User: The target is the efflux RND transporter periplasmic adaptor subunit from Prosthecochloris.

Target sequence: MAVSFCLVLGACHGGGESLPSAAHDVVRAETDGVAEALQVVRPGGEDVIAVPSSAVFMRGQLEGLQVLGPDGAMSVRWVRTGSEMDGTVAVLSGLDAGEIVVVPYDPSLEEGDLVTPKQ

Starting minibinder: QSLDEEIYEAFRRIFEEYPDDPTAFQRAGERAIRAILRARGVPEGEPLLAYYIFALADFYDEARRRRRQ

Computed backbone of the complex, before any changes:
Amino acid sequence: MAVSFCLVLGACHGGGESLPSAAHDVVRAETDGVAEALQVVRPGGEDVIAVPSSAVFMRGQLEGLQVLGPDGAMSVRWVRTGSEMDGTVAVLSGLDAGEIVVVPYDPSLEEGDLVTPKQ
Amino acid sequence: QSLDEEIYEAFRRIFEEYPDDPTAFQRAGERAIRAILRARGVPEGEPLLAYYIFALADFYDEARRRRRQ
Repeated sequence: MAVSFCLVLGACHGGGESLPSAAHDVVRAETDGVAEALQVVRPGGEDVIAVPSSAVFMRGQLEGLQVLGPDGAMSVRWVRTGSEMDGTVAVLSGLDAGEIVVVPYDPSLEEGDLVTPKQ
Repeated sequence: QSLDEEIYEAFRRIFEEYPDDPTAFQRAGERAIRAILRARGVPEGEPLLAYYIFALADFYDEARRRRRQ
């Protein structure tokens, strides 16, 4: 009877289901790829940790990476980046060599998603 | 105690708790920054928060480097 309120904004109001958190918290996702953060020596002798530039995203003034833990759970890691060279960017702080990051940045992933890279 | 001193003291305590877990360190550090700013009545504007988030990442890397020496 009084469902006209939902009718006017139904499509928009139907979106944005924040919960069920259990299903969303255990969402298994497949990404196009991942990269291992590598300690490399760049031309000029600078020793840096590098990741593919496409892995880095901006949120306001913060730069972030989508890092996969040992269990495959994705967490956002705020980092400081340096110069870009040959499709990679230096990560000056916030990341250890050997950590796995999602490549490219995947805006469909949410904190805690269990992510499986393509083989 | 200055704002800077209080925040860096929190960083040191959190590092003692999570020296080998960068995700847990960042999570706890971000919470601490926000709590300290709120308690001092400092506006939680994005530039100041971002400044200390950058400092948090730098602190962790330096503290890890010192531990390995």

Every structure and outcome here is a computed prediction, with no binding measurements behind it.

The binder's Phe54, in helix 3, rests against target Leu62 and Arg80. What does Phe54Glu do?

Expert: Predicted affinity is far lower than for the starting design. The model cannot place this variant with confidence. Glutamate could in principle pair with target Arg80, but a nonpolar surface against target Leu62 probably matters more.

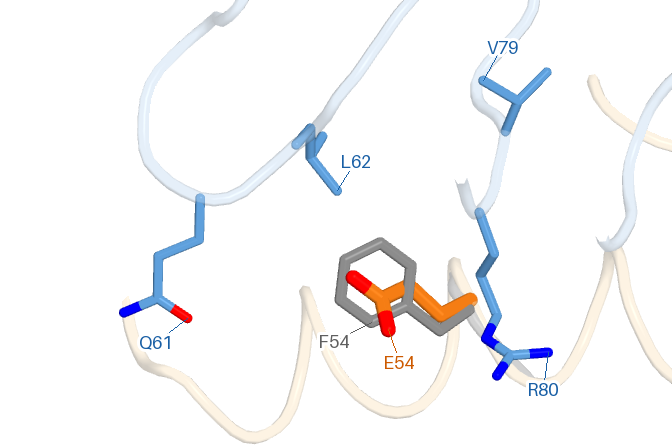
Phe54Glu laid onto the earlier pose, with the old side chain gray, the new one orange, and target residues including Leu62 and Arg80 blue. The close-ups each come from a single predicted structure, whose polar contacts are dashed; the description keeps to bonds found in a majority of the models.

User: In helix 2, binder Pro22 lies against target Arg77. How about Pro22Asp?

Expert: This is expected to hurt badly, and no reliable binding arrangement emerges. One possible cause is repulsion between the new carboxylate and the target's nearby Asp96 and Glu99.

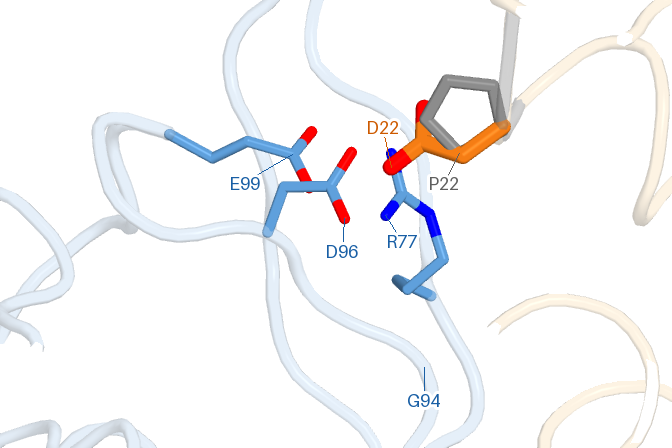
Pro22Asp overlaid on the earlier pose, near target Arg77, Asp96 and Glu99.

User: Binder Thr23 hydrogen-bonds to target Arg77. What happens with Thr23Ile?

Expert: By the model, the variant is much less likely to bind. Its placement becomes uncertain. Isoleucine keeps threonine's branched shape but lacks the hydroxyl, which suggests that the hydrogen bond matters.

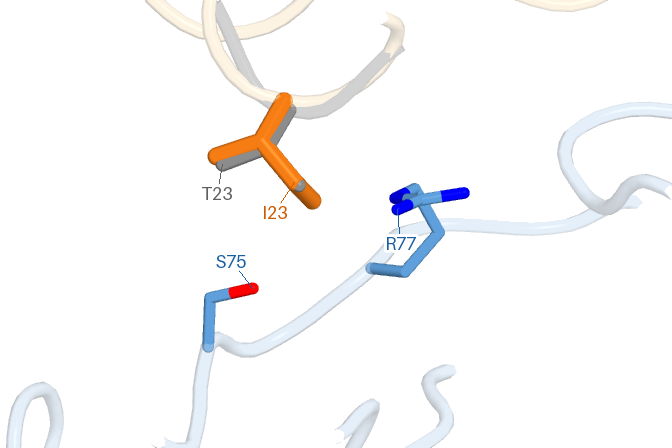
Thr23Ile overlaid on the earlier pose, beside target Ser75 and Arg77.

User: Binder Glu46 hydrogen-bonds to the backbone of target Gln61. And Glu46Ala?

Expert: Predicted affinity is about the same, so the starting design remains the running best. Alanine makes no lasting contact with the target, implying that the lost bond contributes little.

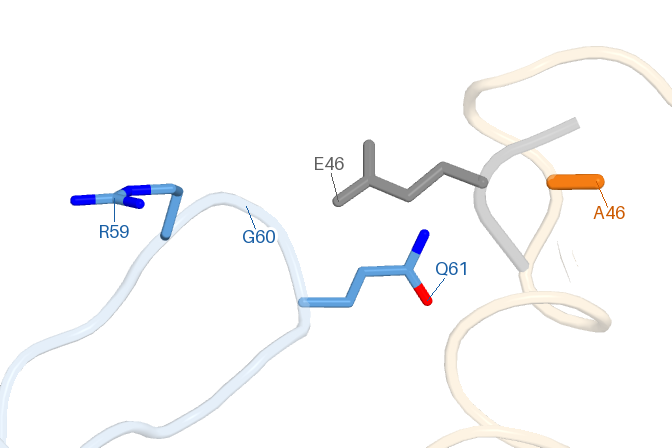
Glu46Ala with target Arg59, Gly60 and Gln61.

User: Binder Ala50 only grazes target Gln61 and Leu62. How does Ala50Leu fare?

Expert: It is far inferior by the score. The model finds no convincing complex, perhaps because leucine needs more room than this spot offers.

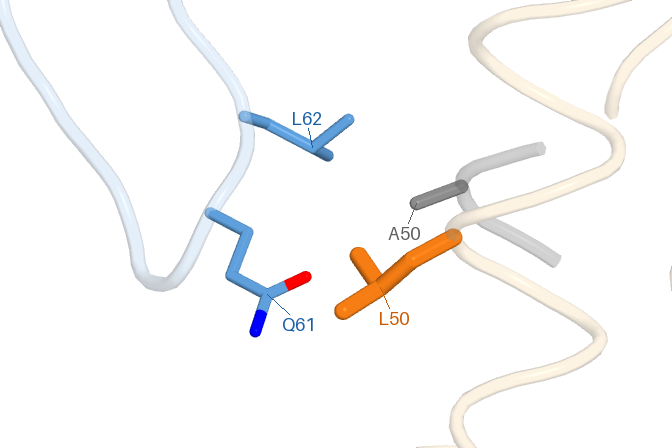
Ala50Leu beside target Gln61 and Leu62.

User: Binder Arg27 forms a salt bridge with target Glu111. What about Arg27Lys?

Expert: Predicted affinity is higher, and this variant becomes the running best. Lysine keeps the salt bridge and adds a hydrogen bond to the backbone of target Val76, while binder Gln26 loses its own bond to that backbone. The shorter side chain may put its positive charge where it can serve both partners.

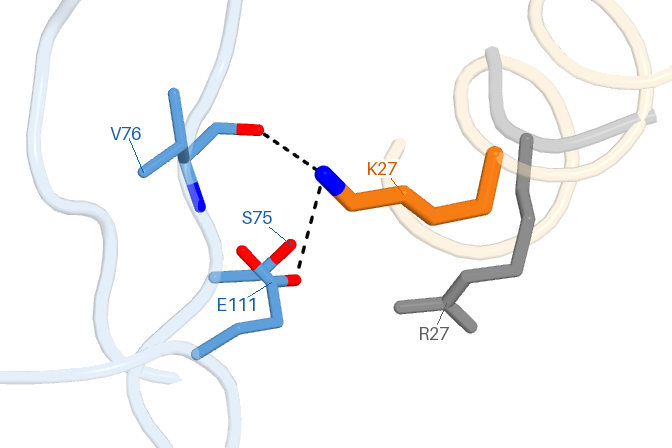
Arg27Lys with target Ser75, Val76 and Glu111.

User: In that design, binder Ala50 sits against target Leu62. What does Ala50Asp do?

Expert: It is expected to hurt, so alanine stays. Aspartate still touches target Leu62, while binder Gln26 regains its bond to target Val76 but stops packing against target Trp78. A charge beside leucine is probably unfavorable, and both mutations here point toward a small, nonpolar residue.

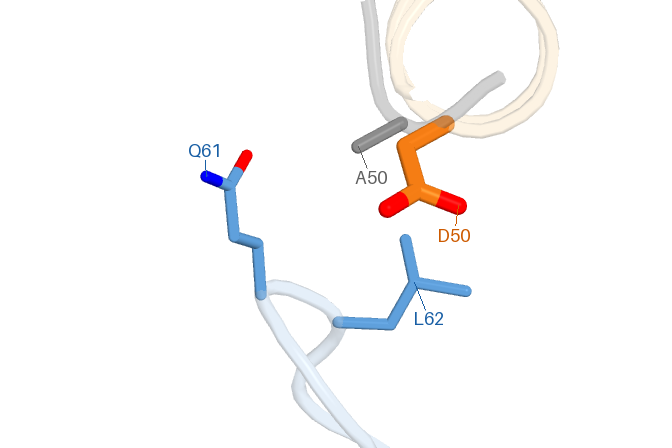
Ala50Asp beside target Gln61 and Leu62.

User: Binder Lys27 links target Glu111 and the Val76 backbone. How about Lys27Ile?

Expert: Binding is far less likely than for the running best, by the model. No dependable pose is found. Isoleucine's side chain can form neither the salt bridge nor the hydrogen bond, which likely explains the drop.

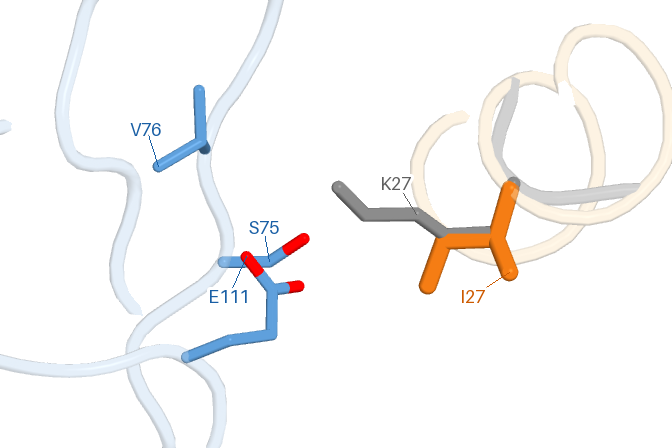
Lys27Ile overlaid on the earlier pose, near target Val76 and Glu111.

User: Binder Ala57 touches target Ser93. What happens with Ala57Val?

Expert: The variant is far superior by the score, and Ala57Val joins Arg27Lys in the running best. Valine keeps the contact with target Ser93 and also reaches target Trp78. Its two extra methyl groups plausibly fill a gap beside the indole ring, burying more nonpolar surface.

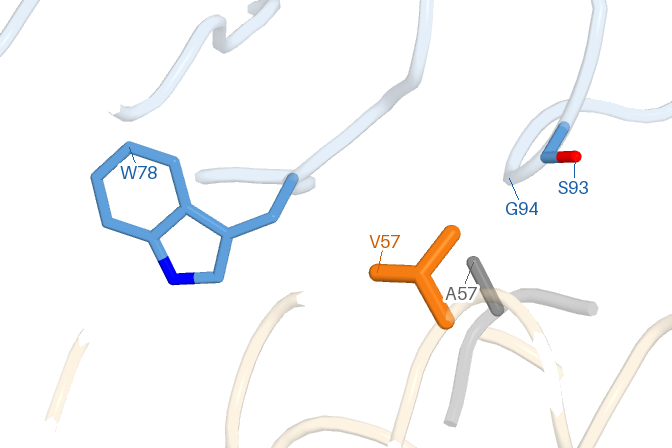
Ala57Val with target Trp78, Ser93 and Gly94.

User: Binder Glu46 now touches target Gly60 and bonds to the Gln61 backbone. And Glu46Gln?

Expert: It is expected to make little difference and is not kept. Glutamine holds no persistent contact, again suggesting that this target loop adds little through position 46 of the binder.

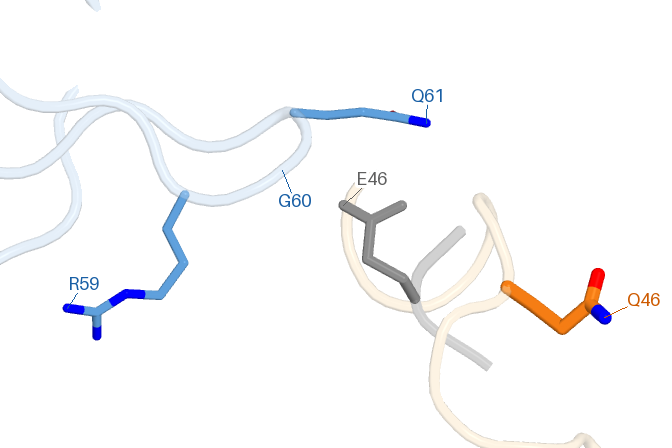
Glu46Gln near target Arg59, Gly60 and Gln61.

User: Binder Gln26 lies against target Arg77 and Trp78 and hydrogen-bonds to the latter's backbone. How does Gln26Leu fare?

Expert: Predicted affinity is much lower. Leucine retains only the contact with target Arg77, and binder Pro22 loses its hold on that arginine. Glutamine's amide probably pins helix 2 to the target strand in a way a hydrocarbon cannot.

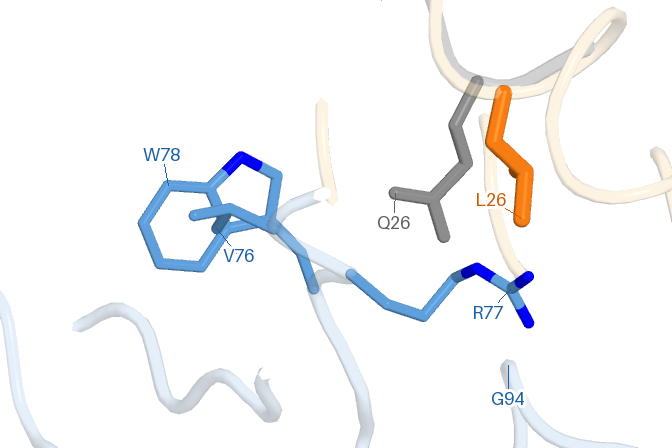
Gln26Leu with target Val76, Arg77 and Trp78.

User: In the running best, binder Phe54 leans on target Leu62. What about Phe54Ile?

Expert: This is expected to help, and the running best becomes Arg27Lys/Phe54Ile/Ala57Val. Isoleucine meets both Leu62 and Arg80 of the target, and binder Val57 gains a contact with target Val79. Unlike glutamate, it keeps the position nonpolar, and being smaller than phenylalanine may let helix 3 settle more snugly.

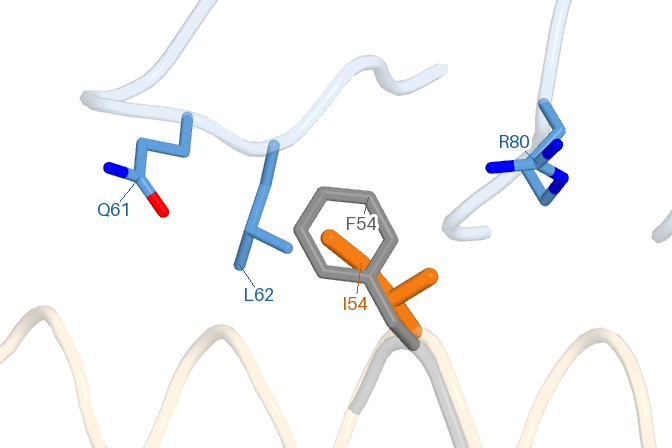
Phe54Ile beside target Gln61, Leu62 and Arg80.

User: Binder Thr23 still hydrogen-bonds to target Arg77. What does Thr23Trp do?

Expert: By the score, it is inferior to the running best. Tryptophan reaches target Val67 and Gly69 but gives up the hydrogen bond. The new packing apparently does not repay the loss of the hydroxyl, which isoleucine also lacks.

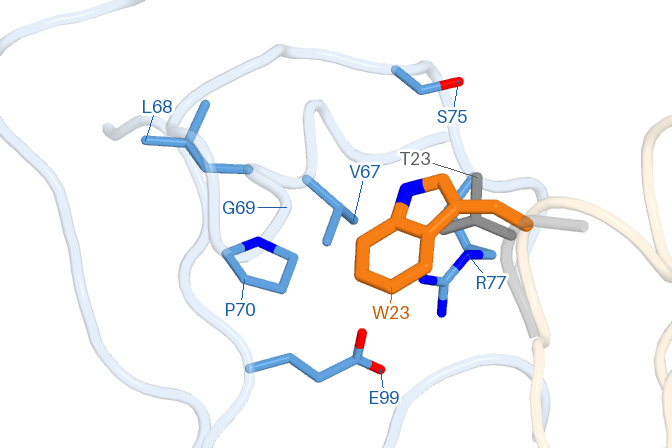
Thr23Trp with target Val67, Gly69, Ser75 and Arg77.

User: Binder Val57 nestles among target Trp78, Val79 and Ser93. How about Val57Phe?

Expert: The model makes this variant far less likely to bind. Phenylalanine contacts target Trp78 and Arg80, and the binder shifts. Its Pro22, Thr23 and Gln26 all lose their contacts with target Arg77, and Thr23 moves over to target Gly94 and Leu95. The ring seems too bulky for a space that valine fits.

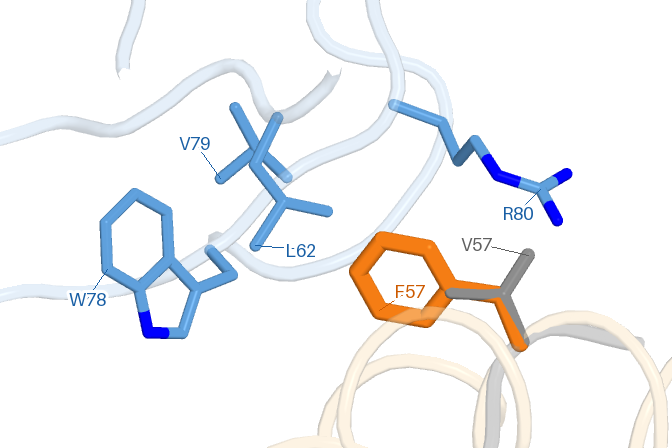
Val57Phe with the old binder laid onto the new pose, near target Trp78, Val79 and Arg80.

User: Binder Glu46 now only brushes target Arg59, Gly60 and Gln61. And Glu46Val?

Expert: The score is essentially level, so the running best stands. Valine has no stable partner on the target. Given similar results for alanine and glutamine, the position looks peripheral.

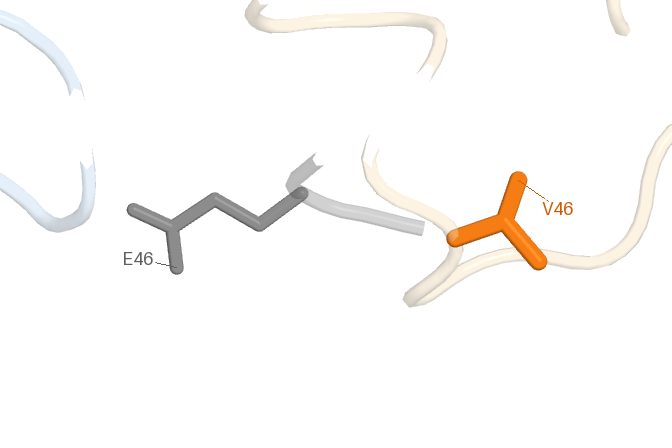
Glu46Val with the old binder laid onto the new pose and no target residue near enough to draw.

User: What happens with Gln26Asn, where the binder's glutamine touches target Arg77 and Trp78 and bonds to the Trp78 backbone?

Expert: Predicted affinity is lower. Asparagine only skims target Arg77, and binder Val57 loses its contact with target Val79. The amide remains, but with one less methylene it probably cannot reach the backbone. Together with the leucine result, this suggests that both length and polarity count.

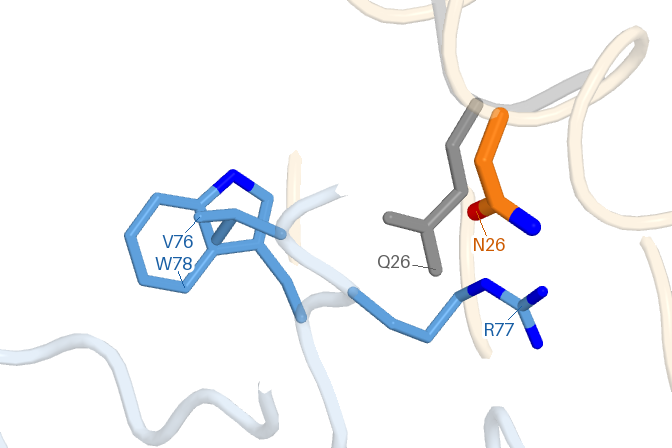
Gln26Asn beside target Val76, Arg77 and Trp78.

User: Binder Asp58 rests against target Arg80, forms a salt bridge with it and hydrogen-bonds to target Ser93. How does Asp58Glu fare?

Expert: It is about as likely to bind, by the model, and aspartate stays. Glutamate keeps just the salt bridge, so the charge pairing may be the main contribution here.

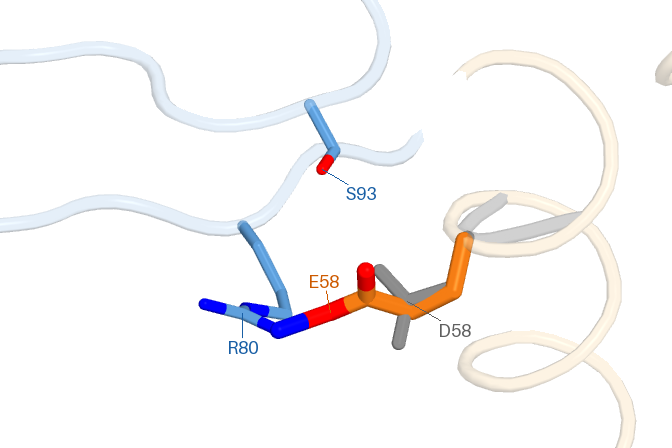
Asp58Glu with target Arg80 and Ser93.

User: Binder Pro22 still lies against target Arg77. What does Pro22Lys do?

Expert: Predicted affinity hardly changes, and the mutation is not carried forward. Lysine touches target Arg77 and Gly94 and forms a salt bridge with target Asp96, but its charge sits close to that arginine's. Binder Arg64 also loses its salt bridge to target Asp96, and binder Asp61 comes near that same negative charge. The gains and costs appear to cancel.

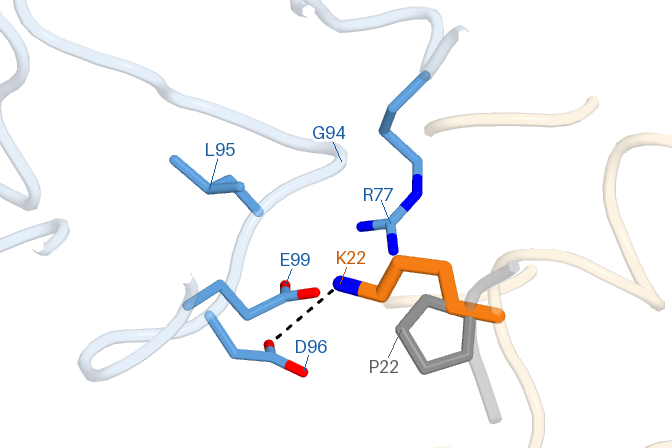
Pro22Lys near target Arg77, Gly94 and Asp96.

User: Which design is best overall?

Expert: Arg27Lys/Phe54Ile/Ala57Val is far superior to the starting design by the score, and its interface is predicted with confidence.

Its sequence: QSLDEEIYEAFRRIFEEYPDDPTAFQKAGERAIRAILRARGVPEGEPLLAYYIIALVDFYDEARRRRRQ

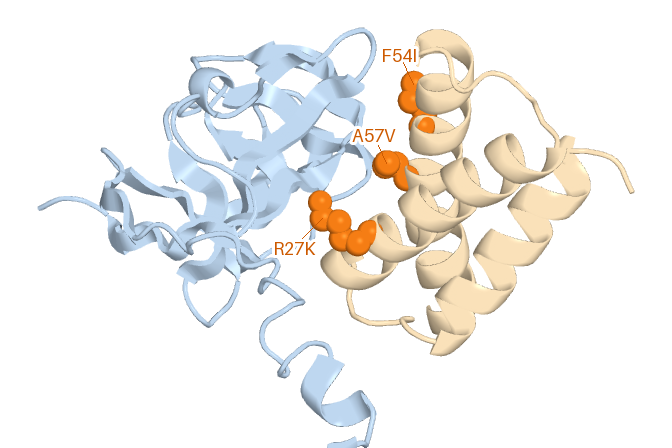
The whole final complex, with the target pale blue, the binder pale orange and the Arg27Lys/Phe54Ile/Ala57Val side chains as orange spheres.

User: What does this target want from a binder?

Expert: The predictions favor closely fitted nonpolar side chains on helix 3, facing target Leu62, Trp78 and Val79. On the binder, that means small alanine at 50, isoleucine at 54 and valine at 57. Binder Ile53 shares this patch, though no variant tests it.

On helix 2, they favor precise polar contacts. Binder Thr23 offers a hydroxyl to target Arg77, binder Gln26 reaches the backbone of target Trp78, and binder Lys27 joins target Glu111 to the backbone of target Val76.

Beside the nonpolar patch, either acidic residue at binder position 58 pairs with target Arg80. Binder Asp61 bonds to the backbone of target Gly94 and binder Arg64 pairs with target Asp96, but neither is mutated, so their importance is uncertain. Binder position 46 tolerates every replacement tried, and 22 accepts proline or lysine.

The predictions disfavor negative charge at binder positions 22, 50 and 54, bulk such as leucine at 50 or phenylalanine at 57, a shorter amide at 26, and hydrophobic replacements at 23, 26 and 27.